Nanobody replacements against ribosomal protein bS6

The target is small ribosomal subunit protein bS6 from unclassified Candidatus Omnitrophota.

Target sequence: MNDYEGLFITKSDLKEEELKNVLKVITDVIAKNGGSVTKEENWGKRQLAYPIKKAKEAYYHKIDFTAPTDSITKMEGAYRLNADILRTMITRK

Starting nanobody, numbered sequentially along the chain: QVQLVESGGGLVQPGGRLRLSCAASGFSSRIFLTQWYRQSPGTERELVAAIWFIGGVTDYGDSVKGRFTISRDNAKTTVYLEMNSLKPEDTATYYCSASDRDGEYWGRGTQVTVSS

Modelled complex:
């Protein structure tokens, strides 16, 4: 088990219910892979200086968690398949 | 107070190289993203390079890929842009931008001129 931090960049045109659902997907993927969320921070909507998948704005979510080392690649693969998640960046603390 | 100070600009001949620096101070939380932009008169700002402190991911604009390299020092207080094989088209004011939890901040810019 190692400590990780993740920055999740999601579509800006999500309604509140859709945003809650995307955040639940993010945390469910962590739990499914043997991890546990330790902190969640909503960094809000920010303008992107360059488009990511044609988006010029996005929501930024910082999520700290613990997980087995061999689980990170599986999590990244799952997030890549979600159309509401524009980018995922995970690094070991 | 937050400050970003760019340095290293100047006049250089085509094919030359320069190293730009962006020194950050006064941030109350960790910087997660530093970017270099450039702008010539009459044009929109263009992304040159970005470095994400989470994940160590770098991004480059298509026009500079393979020629420019963004990096940071171990203390994470200074970000560099190594510019190789410079062309007249690279002439611009280069701006540093840094983002933390609270917002996005900009430097005042440094001029790079590529001319024979």
């Amino acid at each position: 088990m190692n400590d990780y931090e993740g920055l999740f960049i999601t579509k800006s045109d999500l309604k509140e219910e859709e945003l809650k659902n995307v955040l639940k997907v993010i945390t469910d993927v962590i739990a499914k892979n043997g991890g546990s969320v330790t902190k969640e921070e909503n960094w809000g909507k920010r303008q992107l200086a360059y488009p990511i998948k044609k988006a010029k704005e996005a929501y930024y979510h910082k999520i700290d968690f613990t997980a087995p080392t061999d689980s990170i690649t599986k999590m990244e693969g799952a997030y890549r398949l979600n159309a509401d998640i524009l980018r995922t960046m995970i690094t070991r603390k | 107070q937050v400050q970003l100070v760019e340095s290293g600009g100047g006049l250089v001949q085509p094919g030359g190289r320069l190293r730009l620096s962006c020194a950050a101070s006064g941030f109350s939380s960790r910087i997660f993203l530093t970017q270099w932009y450039r702008q010539s008169p009459g044009t929109e700002r263009e992304l040159v390079a970005a470095i994400w402190f989470i994940g160590g991911v770098t991004d480059y604009g298509d026009s500079v890929k393979g020629r420019f390299t963004i990096s940071r020092d171990n203390a994470k207080t200074t970000v560099y842009l190594e510019m190789n094989s410079l062309k007249p088209e690279d002439t611009a004011t280069y701006y540093c931008s840094a983002s933390d939890r609270d917002g996005e901040y900009w430097g005042r810019g440094t001029q790079v001129t590529v001319s024979s």

All structures and outcomes here are computed predictions that no experiment has verified.

What does methionine in place of Trp52 do in the binder's CDR2? It ranks far lower. The tryptophan lies against the target's Leu7, Ile9, Tyr60 and Met89, whereas the variant cannot be placed reliably. A thin, flexible chain probably cannot cover this hydrophobic strand surface as the broad ring does.

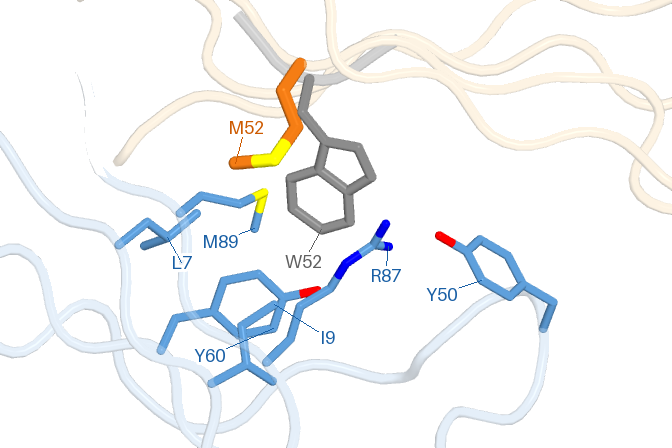
Methionine (orange) in place of Trp52 (gray), overlaid on the earlier pose, with target residues including Leu7, Tyr60 and Met89 in blue. Only one of the repeated predictions is pictured each time, with dashes for its possible hydrogen bonds; the text follows the consensus of the predictions, so the two can differ.

How does serine in place of Phe32 fare in CDR1? It is predicted to be severely damaging. The phenylalanine touches the target's Leu7, Trp43, Arg46 and Tyr60, and with serine no dependable arrangement emerges. A small polar group likely leaves this largely aromatic patch uncovered.

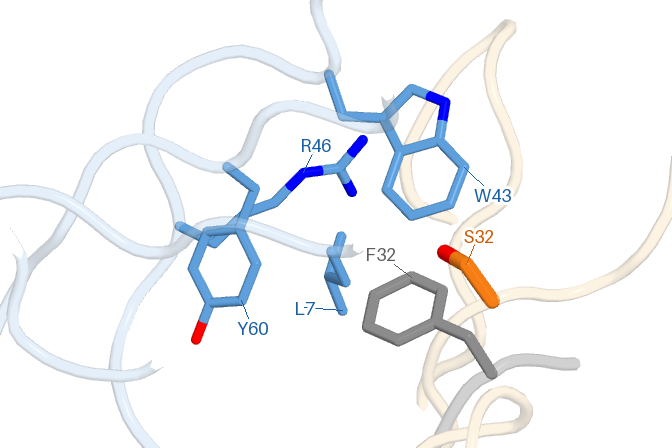
Serine in place of Phe32, with target Leu7, Trp43, Arg46 and Tyr60.

What about leucine in place of Glu104, in CDR3? This ranks higher and becomes the running best. Glutamate has no lasting contact, while leucine grazes the target's Ala49. The binder's Leu33, Ala50 and Trp52 also gain contact with target Tyr50, though Phe32 leaves target Leu7. Trading a charge for a nonpolar group may help this target loop settle against the binder.

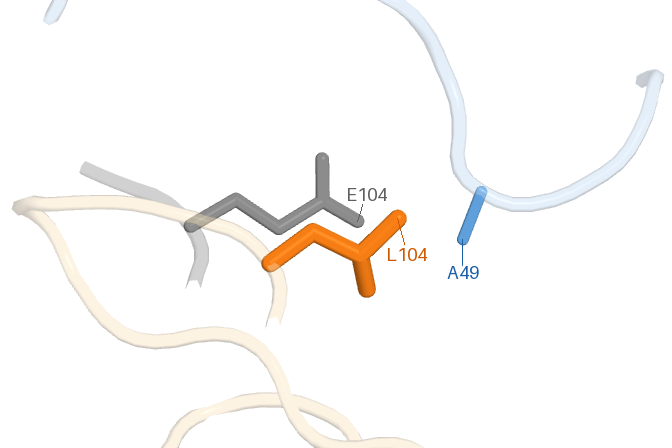
Leucine in place of Glu104, with target Ala49.

What follows from tyrosine in place of Leu33 in CDR1, with isoleucine in place of Ala50 and tyrosine in place of Ile54 in CDR2? The design ranks far lower. Originally, residues 33 and 50 meet the target's Tyr50, and Ile54 spans its Glu5, Gly6, Leu7, Lys62 and Met89. The variant has no trustworthy placement. Added bulk may crowd the interface, but no single replacement can be blamed.

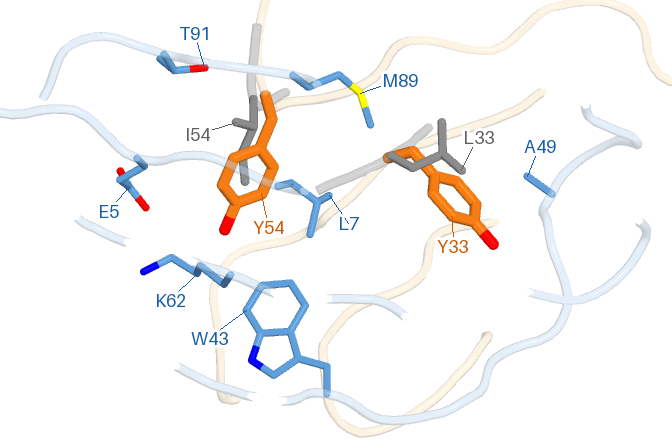
Tyrosines in place of Ile54 and Leu33, with target residues including Leu7, Ala49 and Met89.

How does CDR3 respond to phenylalanine in place of Arg101? The replacement is predicted to destabilize the complex greatly. Both residues rest on the target's Trp43 and make a backbone hydrogen bond to its Arg46, but only arginine forms a salt bridge with its Glu41. The binder's Phe32 also loses touch with that Arg46. The positive charge seems to supply something a ring cannot.

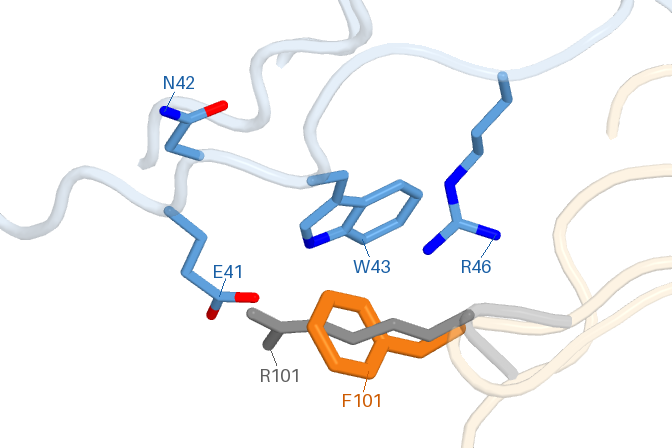
Phenylalanine in place of Arg101, with target Glu41, Asn42, Trp43 and Arg46.

What if CDR1 takes tyrosine in place of Phe32, isoleucine in place of Leu33 and tyrosine in place of Gln35? The set is predicted to be neutral and is not kept. On the target, residue 32 trades Arg46 for Leu7, residue 33 stays against Tyr50, and residue 35 reaches Ala49 as well as Tyr50. These shifts may be minor, or may cancel out.

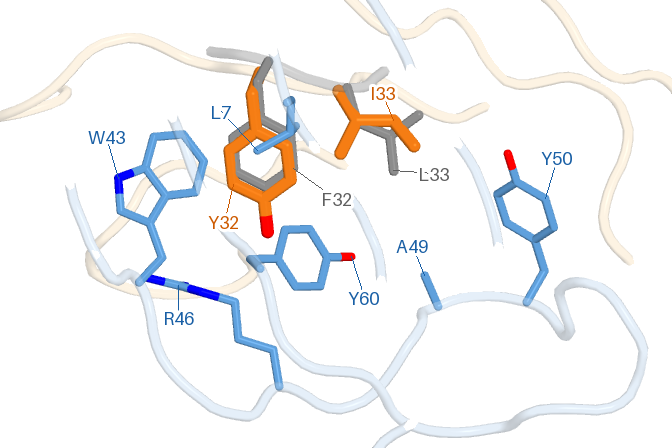
Tyrosine in place of Phe32 and isoleucine in place of Leu33, with target residues including Trp43, Tyr50 and Tyr60.

Where does a round with tyrosine in place of Trp52, arginine in place of Val57 and lysine in place of Arg101 lead? These CDR2 and CDR3 replacements rank far lower. Beforehand, Trp52 covers the target's hydrophobic strands and hydrogen bonds to its Tyr50, Val57 touches its Met89, and Arg101 pairs with its Glu41. Afterward the binder's position is uncertain. Keeping a ring at 52 and a charge at 101 is not enough in this combination.

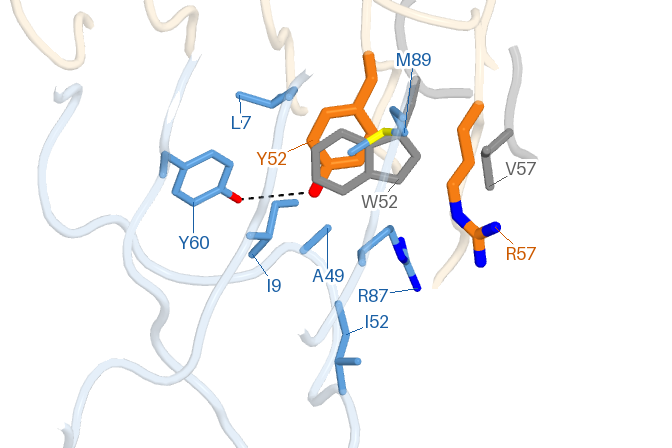
Tyrosine in place of Trp52 and arginine in place of Val57, with target residues including Tyr60, Arg87 and Met89.

What comes of changing every CDR, with lysine in place of Gln35, lysine in place of Gly55 and leucine in place of Asp100? Together they are predicted to be strongly deleterious. In the running best, Gln35 meets target Tyr50, Gly55 skims target Met89, Ile90 and Thr91, and Asp100 makes a backbone hydrogen bond to target Arg46. No convincing complex emerges for the variant, so the cause is unclear, though long, charged lysines may fit poorly here.

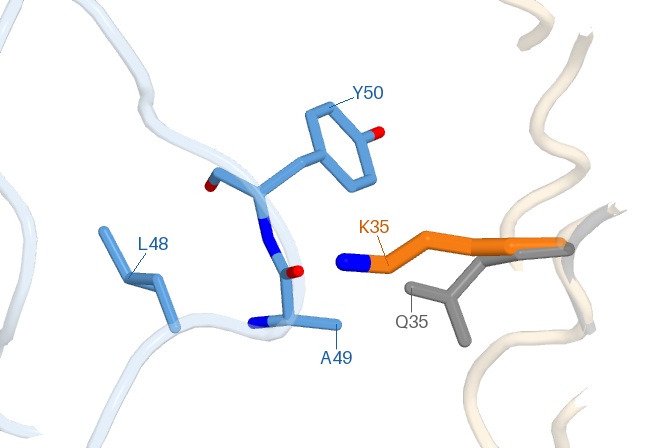
Lysine in place of Gln35, overlaid on the earlier pose, with target Leu48, Ala49 and Tyr50.

And phenylalanine in place of Gly55, alone in CDR2? It ranks far below the running best. Where glycine only brushes the surface, the ring presses on the target's Leu7, Met89, Ile90 and Thr91. However, the binder's Ile54 loses target Leu7 and Lys62, and Trp52 loses target Ile52. A large side chain here appears to displace its neighbors.

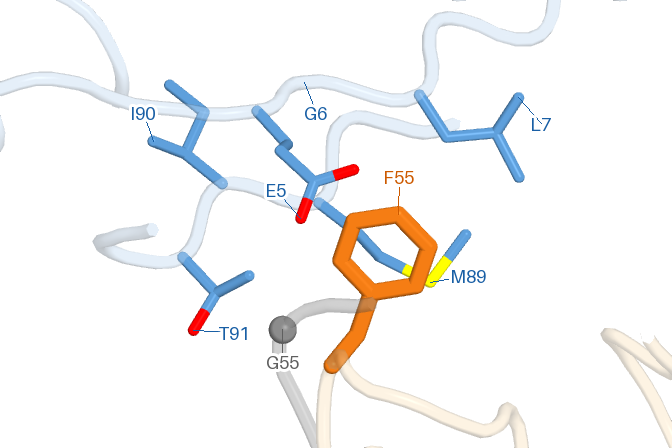
Phenylalanine in place of Gly55, with target residues including Leu7, Met89, Ile90 and Thr91.

What does phenylalanine in place of Leu104 do in CDR3? It ranks lower, so leucine stays. The ring sits more fully against the target's Ala49, and the binder's Phe32 regains target Leu7. These added contacts do not explain the decline.

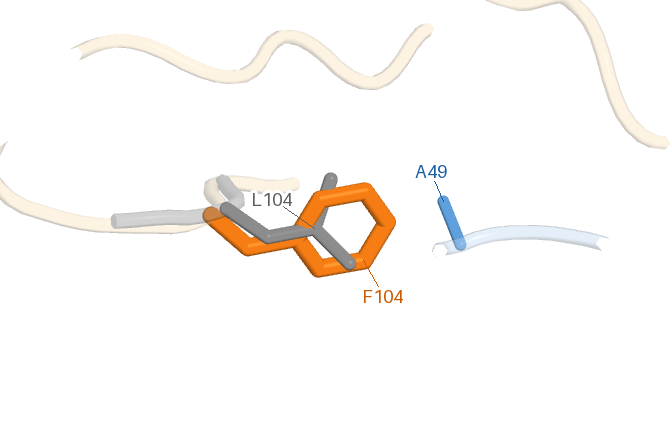
Phenylalanine in place of Leu104, with target Ala49.

How does alanine in place of Ser28 fare in CDR1? It is predicted to be tolerated, ranking about the same, and is not carried forward. Neither residue stays in contact with the target, which probably explains why removing the hydroxyl matters little.

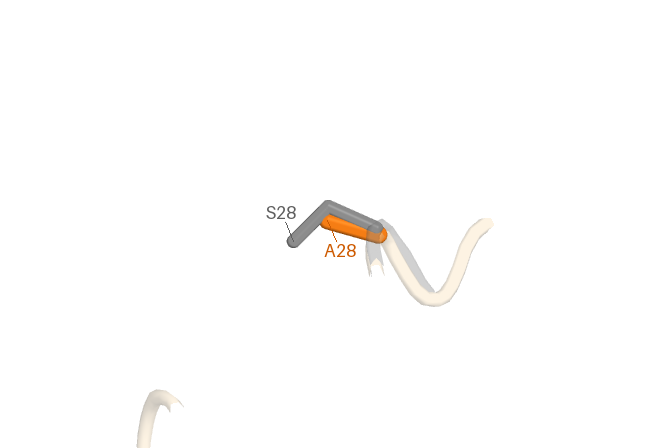
Alanine in place of Ser28, with no target residue near enough to draw.

What happens with serine in place of Arg30 in CDR1, leucine in place of Thr58 in CDR2 and asparagine in place of Gly103 in CDR3? This round is predicted to be highly damaging. Removing Arg30 ends a salt bridge with target Glu5, along with a close approach to the like charge of target Lys62. Residue 58 remains out of contact, and residue 103 loses a faint touch on target Arg46. The binder's Leu33 and Trp52 also part from target Tyr50 and Ile52, respectively. The individual effects cannot be separated.

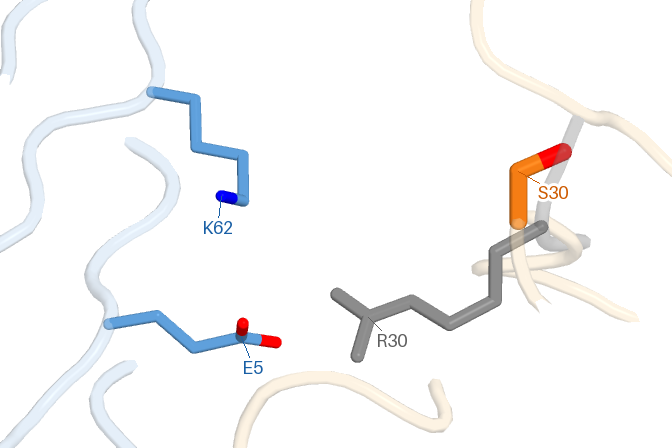
Serine in place of Arg30, with target Glu5 and Lys62.

What if serine in place of Arg30 comes with methionine in place of Leu33 in CDR1 and glutamate in place of Ser99 in CDR3? The combination is predicted to be beneficial and becomes the running best. Ser30 again gives up target Glu5, and Met33 keeps the contact with target Tyr50. Glu99 forms a salt bridge with target Arg46, where serine had no steady partner. That pairing plausibly helps, although it is not tested alone. Arg30 is evidently dispensable in this setting.

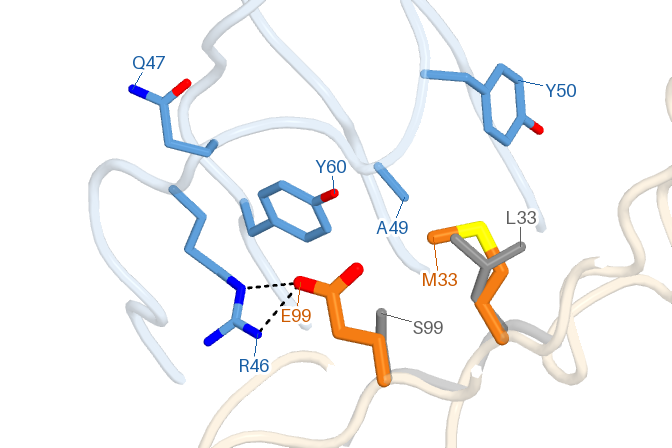
Methionine in place of Leu33 and glutamate in place of Ser99, with target residues including Arg46, Tyr50 and Tyr60.

What about tyrosine in place of Phe32 in CDR1, with threonine in place of Val57 and asparagine in place of Asp59 in CDR2? The result ranks far lower. Tyr32 hydrogen bonds to the target's Arg46, but Thr57 leaves its Met89, and Asn59 loses both the salt bridge to its Arg87 and the hydrogen bond to its Tyr50. Trp52 also slips off target Leu7 and Ile52. Since Tyr32 appears in an earlier neutral set, suspicion falls more on the CDR2 replacements.

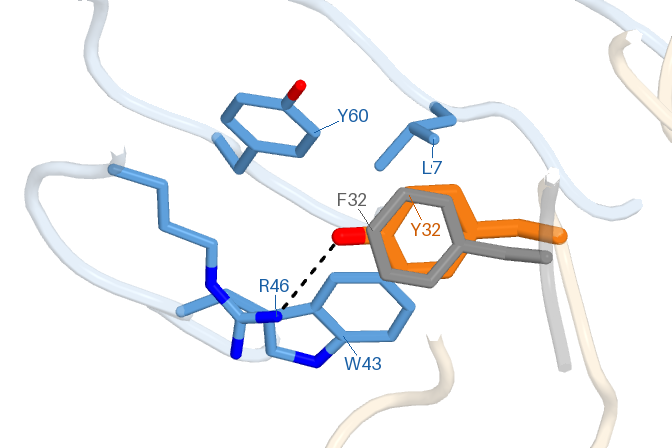
Tyrosine in place of Phe32, with target Leu7, Trp43, Arg46 and Tyr60.

How does CDR1 respond to isoleucine in place of Phe32? This is predicted to stabilize the complex and joins the running best. Isoleucine keeps the target's Trp43 and Tyr60 but releases its Arg46, while the binder's Glu99 now touches and hydrogen bonds to that Tyr60. The gain comes despite Met33 and Gln35 leaving target Tyr50, and Trp52 leaving target Ile52. Isoleucine may make room for Glu99 while providing the nonpolar cover that serine lacks.

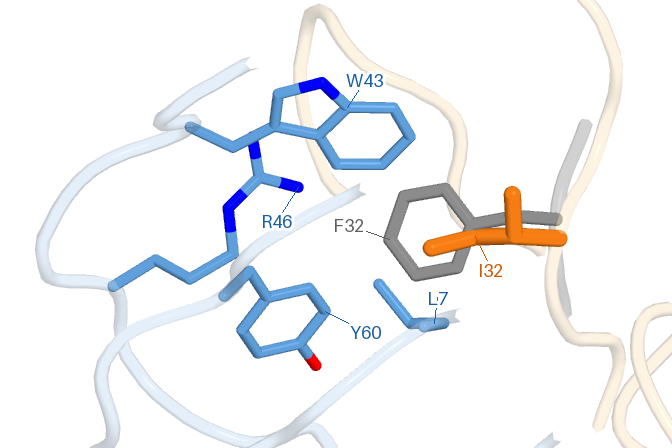
Isoleucine in place of Phe32, with target Leu7, Trp43, Arg46 and Tyr60.

What follows from phenylalanine in place of Asp59 in CDR2, with serine in place of Asp100 and valine in place of Leu104 in CDR3? The design ranks lower and is set aside. Phe59 still lies against the target's Tyr50 but cannot hydrogen bond to it or form a salt bridge with its Arg87. Ser100 preserves the backbone bond to target Arg46, while the shorter Val104 no longer reaches target Ala49. The losses at 59 and 104 could both contribute.

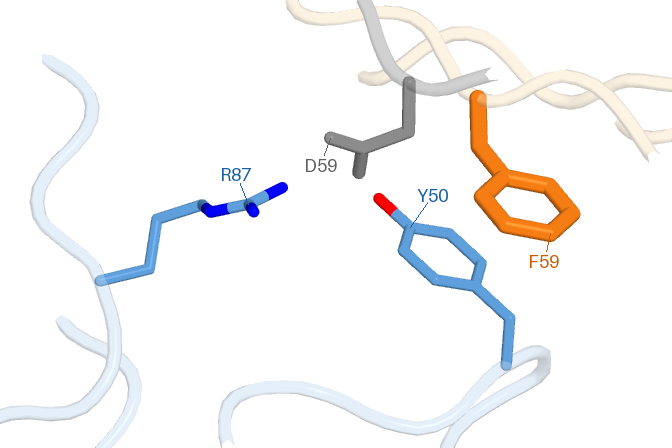
Phenylalanine in place of Asp59, with target Tyr50 and Arg87.

The best design overall carries Ser30, Ile32, Met33, Glu99 and Leu104, and ranks far higher than the start.

Final sequence: QVQLVESGGGLVQPGGRLRLSCAASGFSSSIIMTQWYRQSPGTERELVAAIWFIGGVTDYGDSVKGRFTISRDNAKTTVYLEMNSLKPEDTATYYCSAEDRDGLYWGRGTQVTVSS

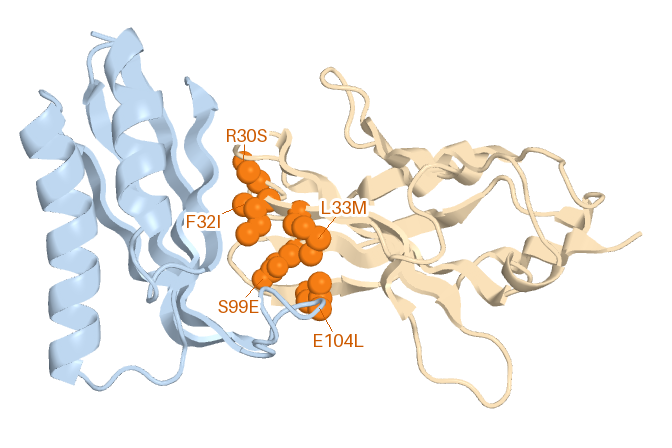
The final complex, with the target pale blue, the binder pale orange and the changed side chains as orange spheres.

For this target, the predictions favor a hydrophobic center supported by complementary charges. The binder's broad Trp52, with nonpolar Ile54 and Val57, covers the target's strand surface around Leu7, Ile9 and Met89. A branched hydrophobic residue at 32 suits the target's Trp43 and Tyr60, while framework Leu47, Ala50 and Leu104 meet its loop at Ala49 and Tyr50. Acidic residues at 59 and 99 pair with target Arg87 and Arg46, and arginine at 101 pairs with target Glu41. Binder positions 100 and 101 add backbone hydrogen bonds to that Arg46.

The predictions argue against shrinking Trp52, putting a small polar residue at 32, adding bulk at Gly55 or placing phenylalanine at 101 or 104. Less certainly, because the evidence comes from combined replacements, they also discourage removing the charge at 59 or enlarging 33, 50 and 54 together.